Side-chain swaps in a minibinder designed against the toxin RelE

The binder covered a surface of the Eggerthellaceae addiction module toxin RelE made up of a loop, the helix leading into it, and a neighbouring strand and helix, all bearing lysine or arginine side chains. The 73-residue minibinder lay against this surface mainly through its third helix. All structures and all effects of sequence changes were inferred by computation, and none was measured.

Target sequence: MSAGNQRFKVRFFNAAAARDYQSLDGSMKKLVDVGLAKLRVRADEIGKPLGGSLASCKELKYRNAGIRVVFRIVDDVVEILEVVEIVAIGRRDKGEVFSKAERRLERGED

Starting binder sequence: MEELVREFKRLYIYFLREPGMTFGLAFDEAMRAFLRRYRASNGSEMSEDEYDDFEDRAYEVNNDVVDEYYESQ

Computed backbone of the complex, before any changes:
């Protein structure tokens, strides 16, 4: 409830991004929740910048958990573009992992 | 790769201790200093693949260091 140190509002960019999150099991949702809480406080100080068509975005990665969150900052709002759980088999298909974020940016919030 | 990441973290923490430093400025200074040292020691740049791995690890160090700062408040 306390909003003492929060500097950013966090939202999902669109319904599809929200469904990424909602499709996670409970333990993965908790891990993502921790990441979202960090973004509310320090989104401008963490995360790895992405390139190409996602140059306006960063990723927050939890290597041991296999979770990646693609986000961008617009003023004081963090927009979550994609949440991906890395599966053991198709893990390193990087283009596929971020193709949803690219499409969502191209289509817009609608 | 672990040795490279430890050296980077040492440089990053060193720069963070300077008055007026931000996480972003210290990260940039540490990266520049690390890459200069790497070139001097090895006579060449990191390969593209090695740099990608190293850069990924450097941003993980950044996340950890920033987290520790906020957890100590």
């Amino acid at each position: 409830m306390s909003a003492g140190n929060q500097r950013f509002k966090v939202r999902f960019f669109n319904a599809a991004a929200a469904r990424d999150y909602q499709s996670l099991d409970g333990s993965m949702k908790k891990l993502v929740d921790v990441g979202l809480a960090k973004l509310r406080v320090r989104a401008d100080e963490i995360g790895k910048p992405l390139g190409g068509s996602l140059a306006s975005c960063k990723e927050l990665k939890y290597r041991n958990a296999g979770i990646r969150v693609v986000f961008r900052i617009v003023d004081d709002v963090v927009e979550i573009l994609e949440v991906v759980e890395i599966v053991a088999i198709g893990r390193r298909d990087k283009g596929e992992v971020f193709s949803k974020a690219e499409r969502r940016l191209e289509r817009g919030e609608d | 790769m672990e040795e490279l990441v430890r050296e980077f973290k040492r440089l990053y923490i060193y720069f963070l201790r300077e008055p007026g430093m931000t996480f972003g400025l210290a990260f940039d200074e540490a990266m520049r200093a690390f890459l200069r040292r790497y070139r001097a020691s090895n006579g060449s740049e990191m390969s593209e693949d090695e740099y990608d791995d190293f850069e990924d690890r450097a941003y993980e160090v950044n996340n950890d260091v920033v987290d520790e700062y906020y957890e100590s408040q």

Each round applied one or two swaps to the parent sequence, meaning the best binder design up to that point.

Round 1 tested E60D. Binder E60 formed salt bridges with target K61 and R63 and also rested against the arginine. Compared with the parent sequence, the variant was predicted to bind tighter, and E60D was carried forward. D60 kept both bridges but lost the packing, while binder D56 gained a bridge to target R63. The shorter side chain may have let the two acids share that arginine.

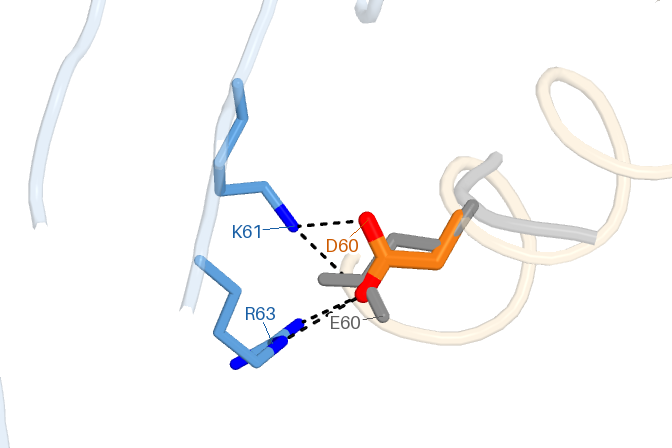
E60D, with the old side chain in gray, the new one in orange, and target K61 and R63 in blue. In every panel, a dashed line is a polar contact in that particular model; a bond that most other predictions lack is treated as absent in the text.

Round 2 tested E55D+Y59F. Binder E55 only grazed target K48, whereas Y59 lay against target K48 and P49. Weaker binding was computed, and the parent sequence stood. Both new residues kept those contacts, and binder R57 now leaned on target R63. The contacts did not explain the loss, which could have come from either swap.

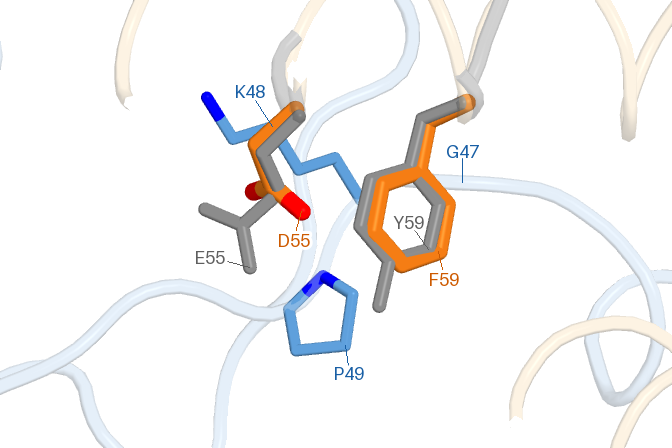
E55D+Y59F beside target G47, K48 and P49.

In round 3, R17E reversed a charge in the binder's first helix, where the arginine had no lasting contact with the target. Predicted recognition of RelE was about equal to that of the parent sequence, which was retained. E17 found no partner either, probably lying too far away for its charge to matter.

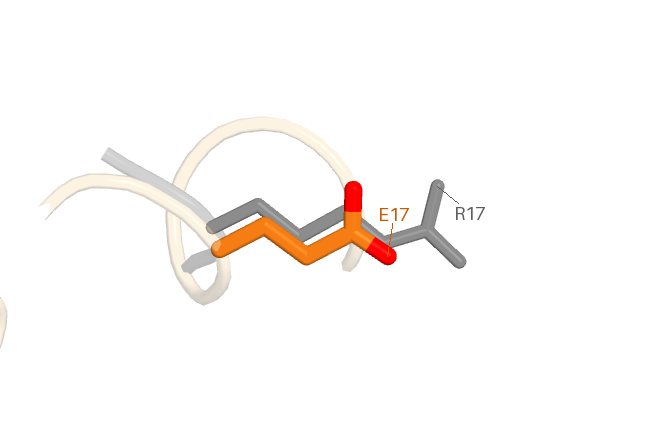
R17E, with no target residue near enough to draw.

Round 4 combined D56E+N62D. Binder D56 bridged target K48, K61 and R63 while sitting near the like-charged target E59, and N62 hydrogen-bonded to the backbone of target E45. Predicted affinity fell sharply, and the pair was discarded. The variant could not be placed reliably on the target. Glutamate may have been too long for the charged cluster, or aspartate, lacking asparagine's hydrogen-bond donor, may have forfeited the backbone bond.

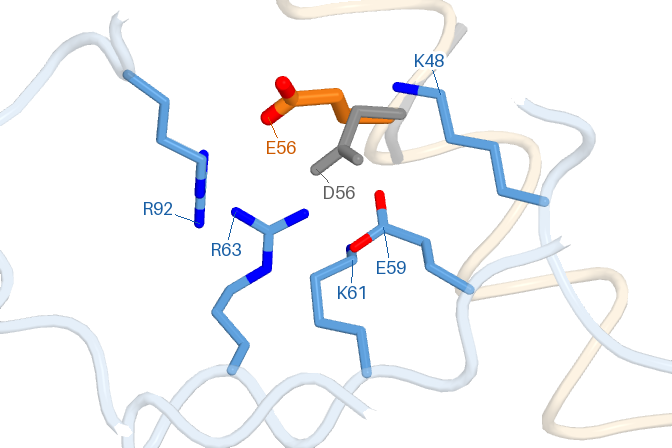
D56E laid onto the parent's pose, among target K48, E59, K61 and R63.

Round 5 tested D49S+Y59L. Binder D49 had no steady partner, and Y59 covered target K48 and P49. All told, the variant was expected to bind much more weakly, and it was dropped. No dependable binding geometry emerged. Leucine plausibly could not replace a flat ring against the loop, although a cost from losing the D49 charge could not be excluded.

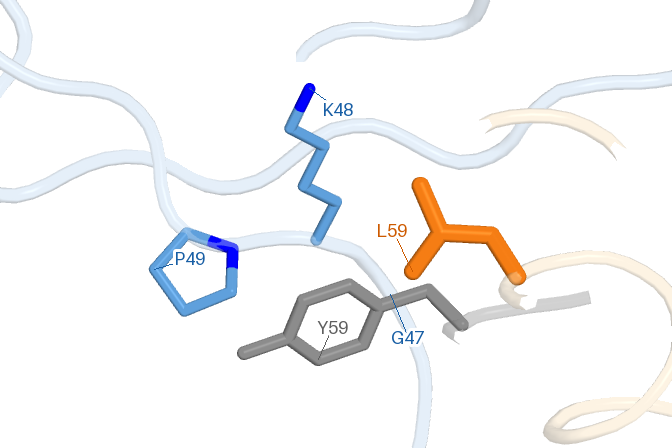
Y59L beside target G47, K48 and P49.

In round 6, Y59F+N62H altered the ring lying on target K48 and P49 and the amide bonded to the target E45 backbone. Against the parent sequence, modelled binding was far weaker, and neither swap was kept. The new contacts were uncertain. Because Y59F had accompanied a smaller loss in round 2, suspicion fell on histidine, which may have been too bulky beside the backbone.

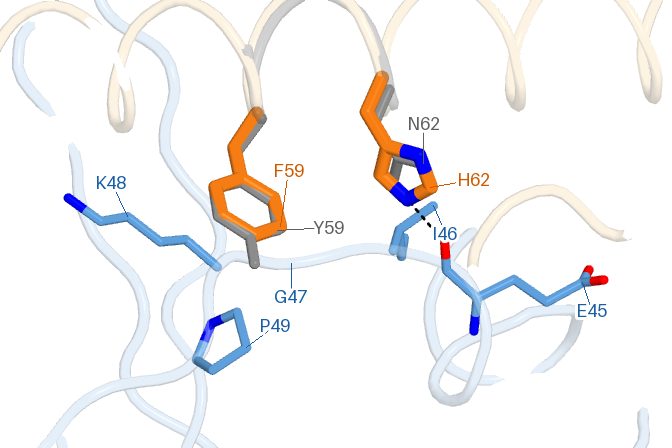
Y59F+N62H along target residues E45 to P49.

Round 7 neutralised two acids with D52Q+D56Q. Binder D52 made no persistent contact, while D56 paired with target K48, K61 and R63. The computation gave much weaker binding, leaving the parent sequence in place. No trustworthy complex was obtained. Loss of the D56 salt bridges seemed the likelier cause, though the swaps were not separated.

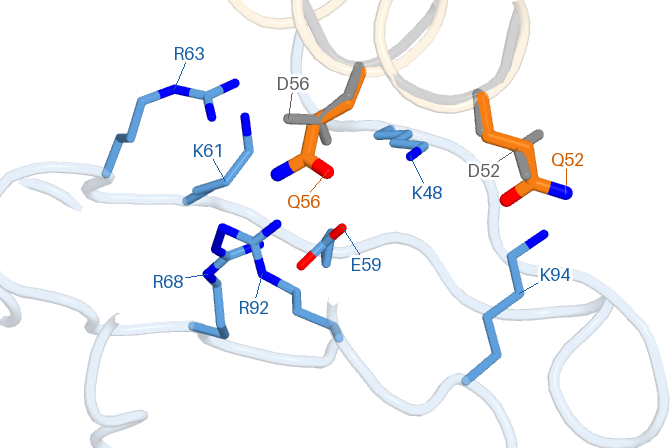
D52Q+D56Q laid onto the parent's pose, near target K48, K61, R63 and K94.

Round 8 tested Y51K+N63L. Binder Y51 had no regular target contact, and N63 hydrogen-bonded to the backbone of target G47. Predicted recognition was poorer than in the parent sequence, and the variant was set aside. K51 stayed unengaged, L63 traded the hydrogen bond for packing against target I46, and binder N62 picked up a bond to the G47 backbone. Nonpolar contact perhaps compensated poorly for the original bond, but the added lysine could also have contributed.

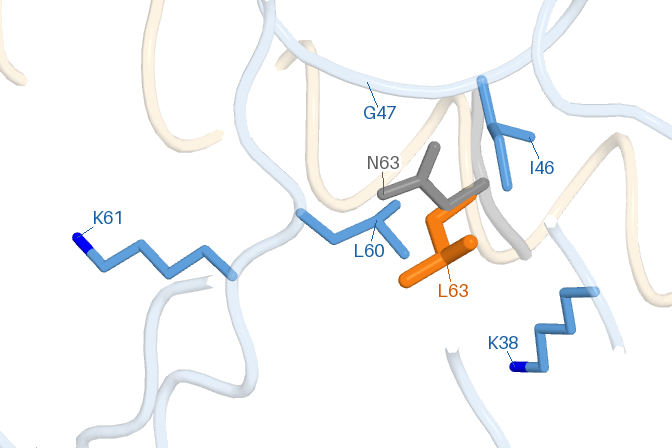
N63L near target K38, I46, G47 and L60.

In round 9, E55R replaced the glutamate that brushed target K48. Predicted affinity stayed roughly level, and the swap was not adopted. R55 hydrogen-bonded to the backbone of target P49 but brought its positive charge close to K48, so the two effects may have cancelled.

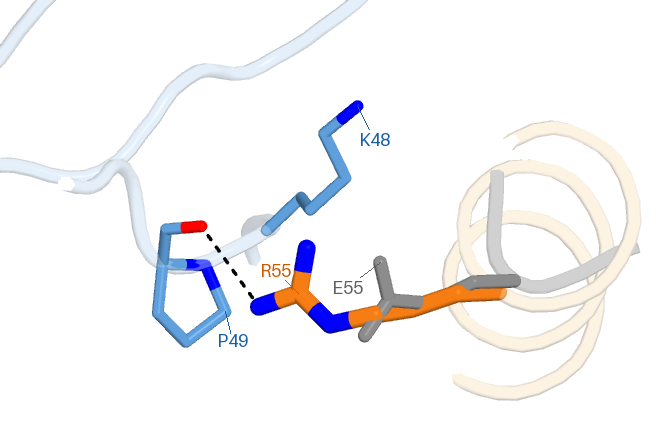
E55R beside target K48 and P49.

Round 10 combined D56Q+Y70D. Binder D56 engaged target K48, K61 and R63, while Y70 nestled against target V41, R42 and E45 and hydrogen-bonded to that glutamate. Overall, the variant was predicted to bind far more weakly and was rejected. Its position on the target was unresolved. Removing either the salt bridges or the aromatic packing could have accounted for the loss.

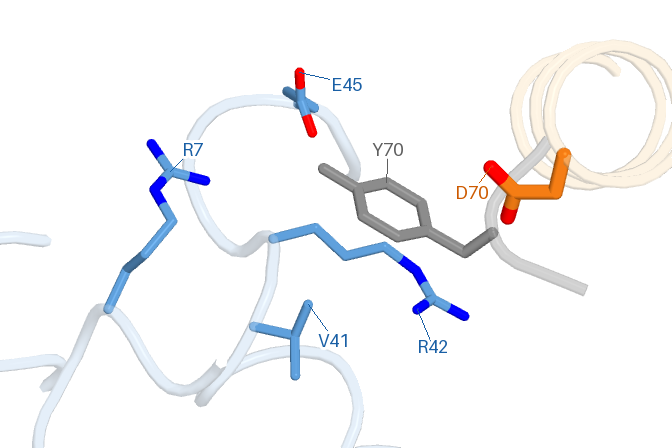
Y70D laid onto the parent's pose, near target R7, V41, R42 and E45.

Round 11 tested E55K+Y59W, changing the glutamate at the edge of target K48 and the tyrosine over K48 and P49. Relative to the parent sequence, the variant was modelled as a weaker binder and was not kept. K55 had no stable contact, and W59 extended the packing to target G47. Broader contact thus brought no net benefit, perhaps because the larger ring fitted less well or because lysine was unwelcome near a basic surface.

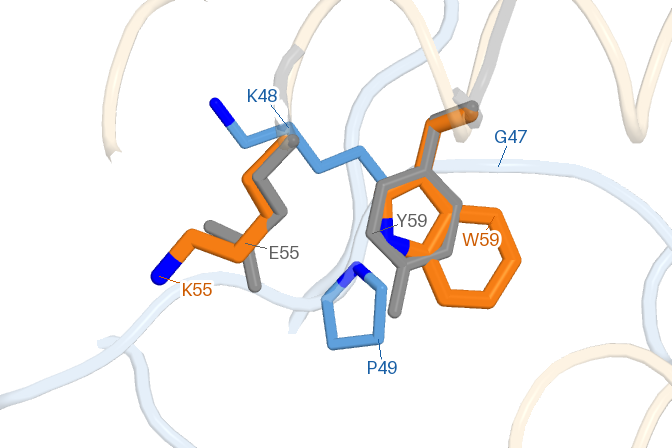
E55K+Y59W beside target G47, K48 and P49.

In round 12, R17S shortened the first-helix arginine that lay outside the interface. Computed binding was essentially unaltered, and the parent sequence remained. Serine was also out of reach of the target, suggesting, as glutamate had, that this position mattered little to the interface.

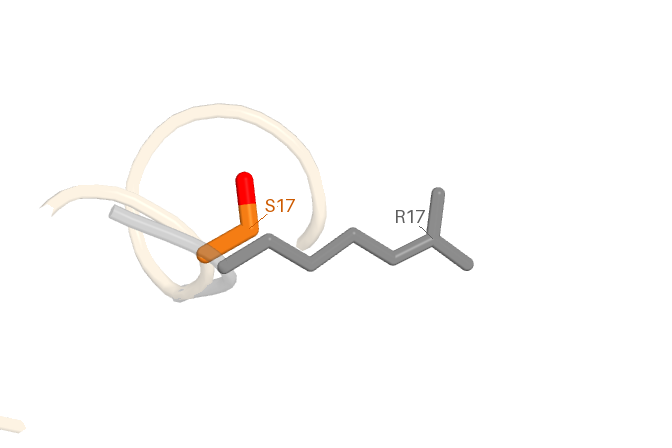
R17S, with no target residue within drawing range.

Round 13 tested D60Y+Y70S. Binder D60 bridged target K61 and R63, and Y70 sat against target V41, R42 and E45. Recognition was predicted to be far poorer than in the parent sequence, so both swaps were dropped. No credible arrangement of the complex was found. Tyrosine could not supply the charge of D60, nor serine the bulk of Y70, and either deficit might have sufficed.

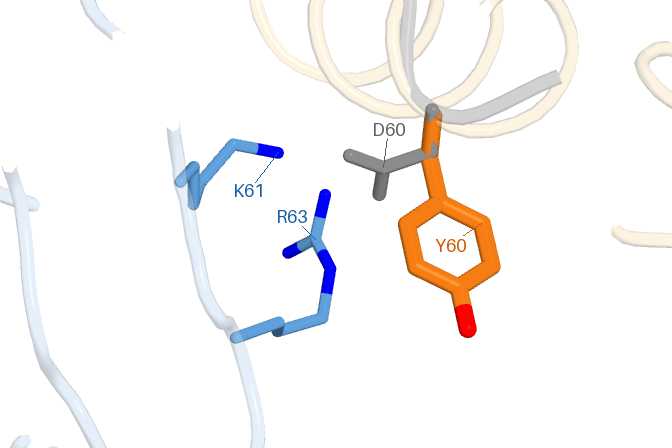
D60Y laid onto the parent's pose, beside target K61 and R63.

Round 14 introduced Y70H alone, replacing the ring that touched target V41, R42 and E45. Expected affinity fell steeply, and tyrosine was retained. H70 still touched R42 and hydrogen-bonded to E45, but no longer packed against V41 or E45. The hydrogen bond was apparently insufficient without the broad contact of the larger, less polar ring.

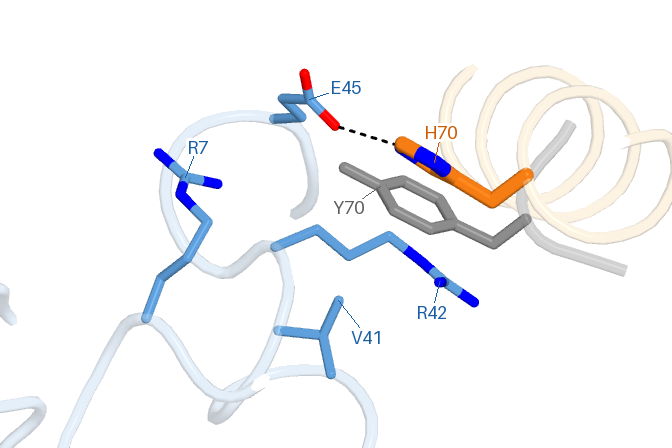
Y70H among target R7, V41, R42 and E45.

Round 15 tested R57E+Y70H. Binder R57 lay near the like-charged target R63, and Y70 occupied its site on target V41, R42 and E45. Taken together, the swaps were predicted to weaken binding greatly, and neither was adopted. E57 formed a salt bridge with target R63, while H70 showed the same reduced packing as before. The new charge pair evidently could not make up for the missing tyrosine.

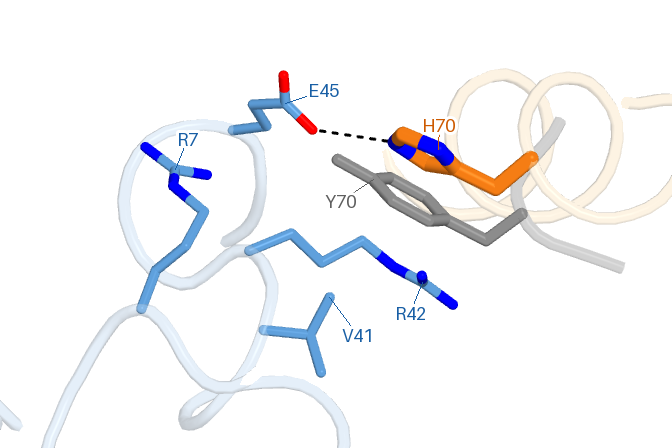
Y70H in the double variant, with target R7, V41, R42 and E45.

Round 16 tested N63D+E68A. Binder N63 bonded to the backbone of target G47, and E68 had no steady partner. Versus the parent sequence, the variant was predicted to bind tighter, and both swaps were carried forward. D63 kept the backbone bond and added packing against target I46, while A68 remained unengaged. Binder D56 also gained packing and a backbone hydrogen bond with target K61. Aspartate, similar in size to asparagine and a strong hydrogen-bond acceptor, may have seated the helix more snugly, although neither swap was tested alone.

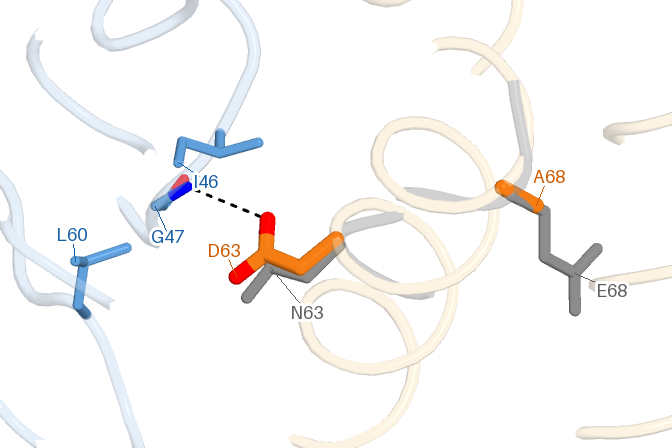
N63D+E68A with target I46, G47 and L60.

Round 17 applied D56Q+V66R to the new parent sequence. Binder D56 held target K48, K61 and R63, and V66 rested on target I46. Much weaker binding was computed, and the variant was discarded. Its contacts could not be assigned with confidence. Glutamine again removed the charge at position 56, and arginine put a long, charged chain at a small hydrophobic contact, so both were plausible causes.

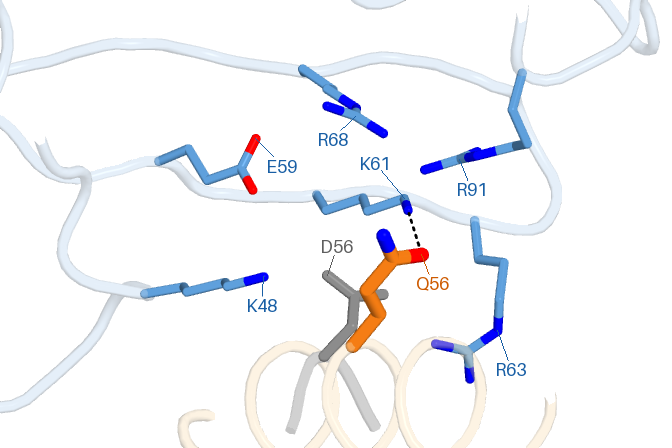
D56Q among target K48, E59, K61 and R63.

Round 18 tested D63T+V66H. Both original residues touched target I46, and D63 also bonded to the target G47 backbone. Predicted affinity dropped far below that of the parent sequence, which was kept. The binding mode was left uncertain. Branched threonine may have missed the backbone bond or strained the helix, or histidine may have crowded I46.

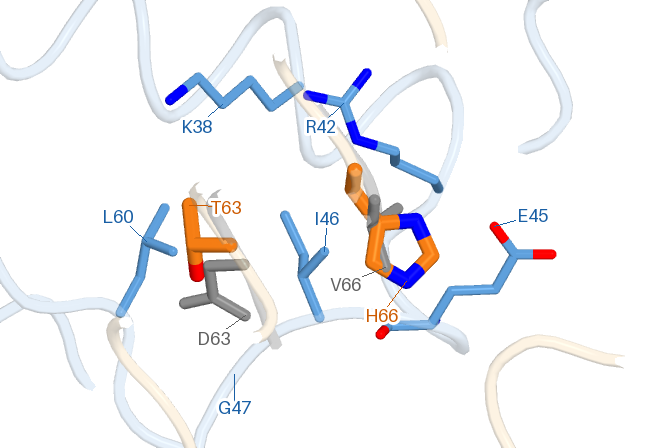
D63T+V66H near target R42, E45, I46 and G47.

The best design overall was the round 16 variant, which carried E60D+N63D+E68A and was predicted to bind far better than the starting design, with a confidently modelled interface.

Final binder sequence: MEELVREFKRLYIYFLREPGMTFGLAFDEAMRAFLRRYRASNGSEMSEDEYDDFEDRAYDVNDDVVDAYYESQ

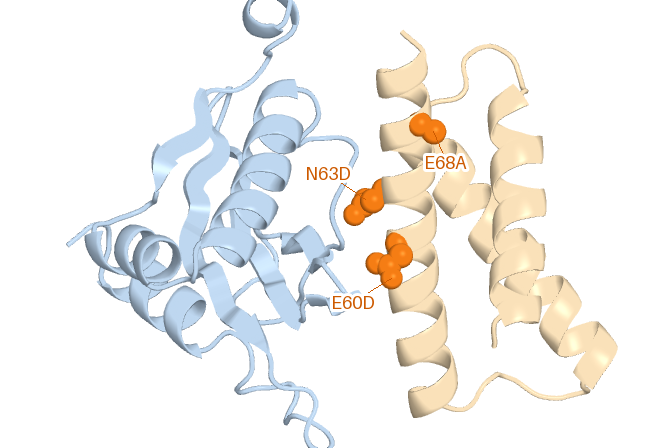
The final complex, with the target in pale blue, the binder in pale orange, and the side chains changed by E60D+N63D+E68A as orange spheres.

The predictions favored an acidic helix laid along this basic surface. Aspartates at binder positions 56 and 60 shared target K61 and R63, with D56 also reaching target K48, and at position 60 aspartate outperformed glutamate in a direct comparison. In the final model, binder D67 paired with target K38 and R42, D49 with target R91, and D52 with target K94, although their individual contributions were not tested. Along the target loop, the favored residues were small polar ones that bonded to its backbone, namely asparagine at binder position 62 and aspartate at 63.

For packing, the predictions favored tyrosine at binder position 70 against target V41, R42 and E45, tyrosine at 59 over target K48 and P49, and valine at 66 on target I46. Binder F23 also lay on target E45 but was never varied. The clearest change to avoid was a smaller residue at position 70. Replacing binder D56, Y59, N62 or V66, or putting an uncharged residue at 60, also accompanied predicted losses, though always alongside a second swap. Single swaps at binder positions 17 and 55 were tolerated but offered no predicted gain.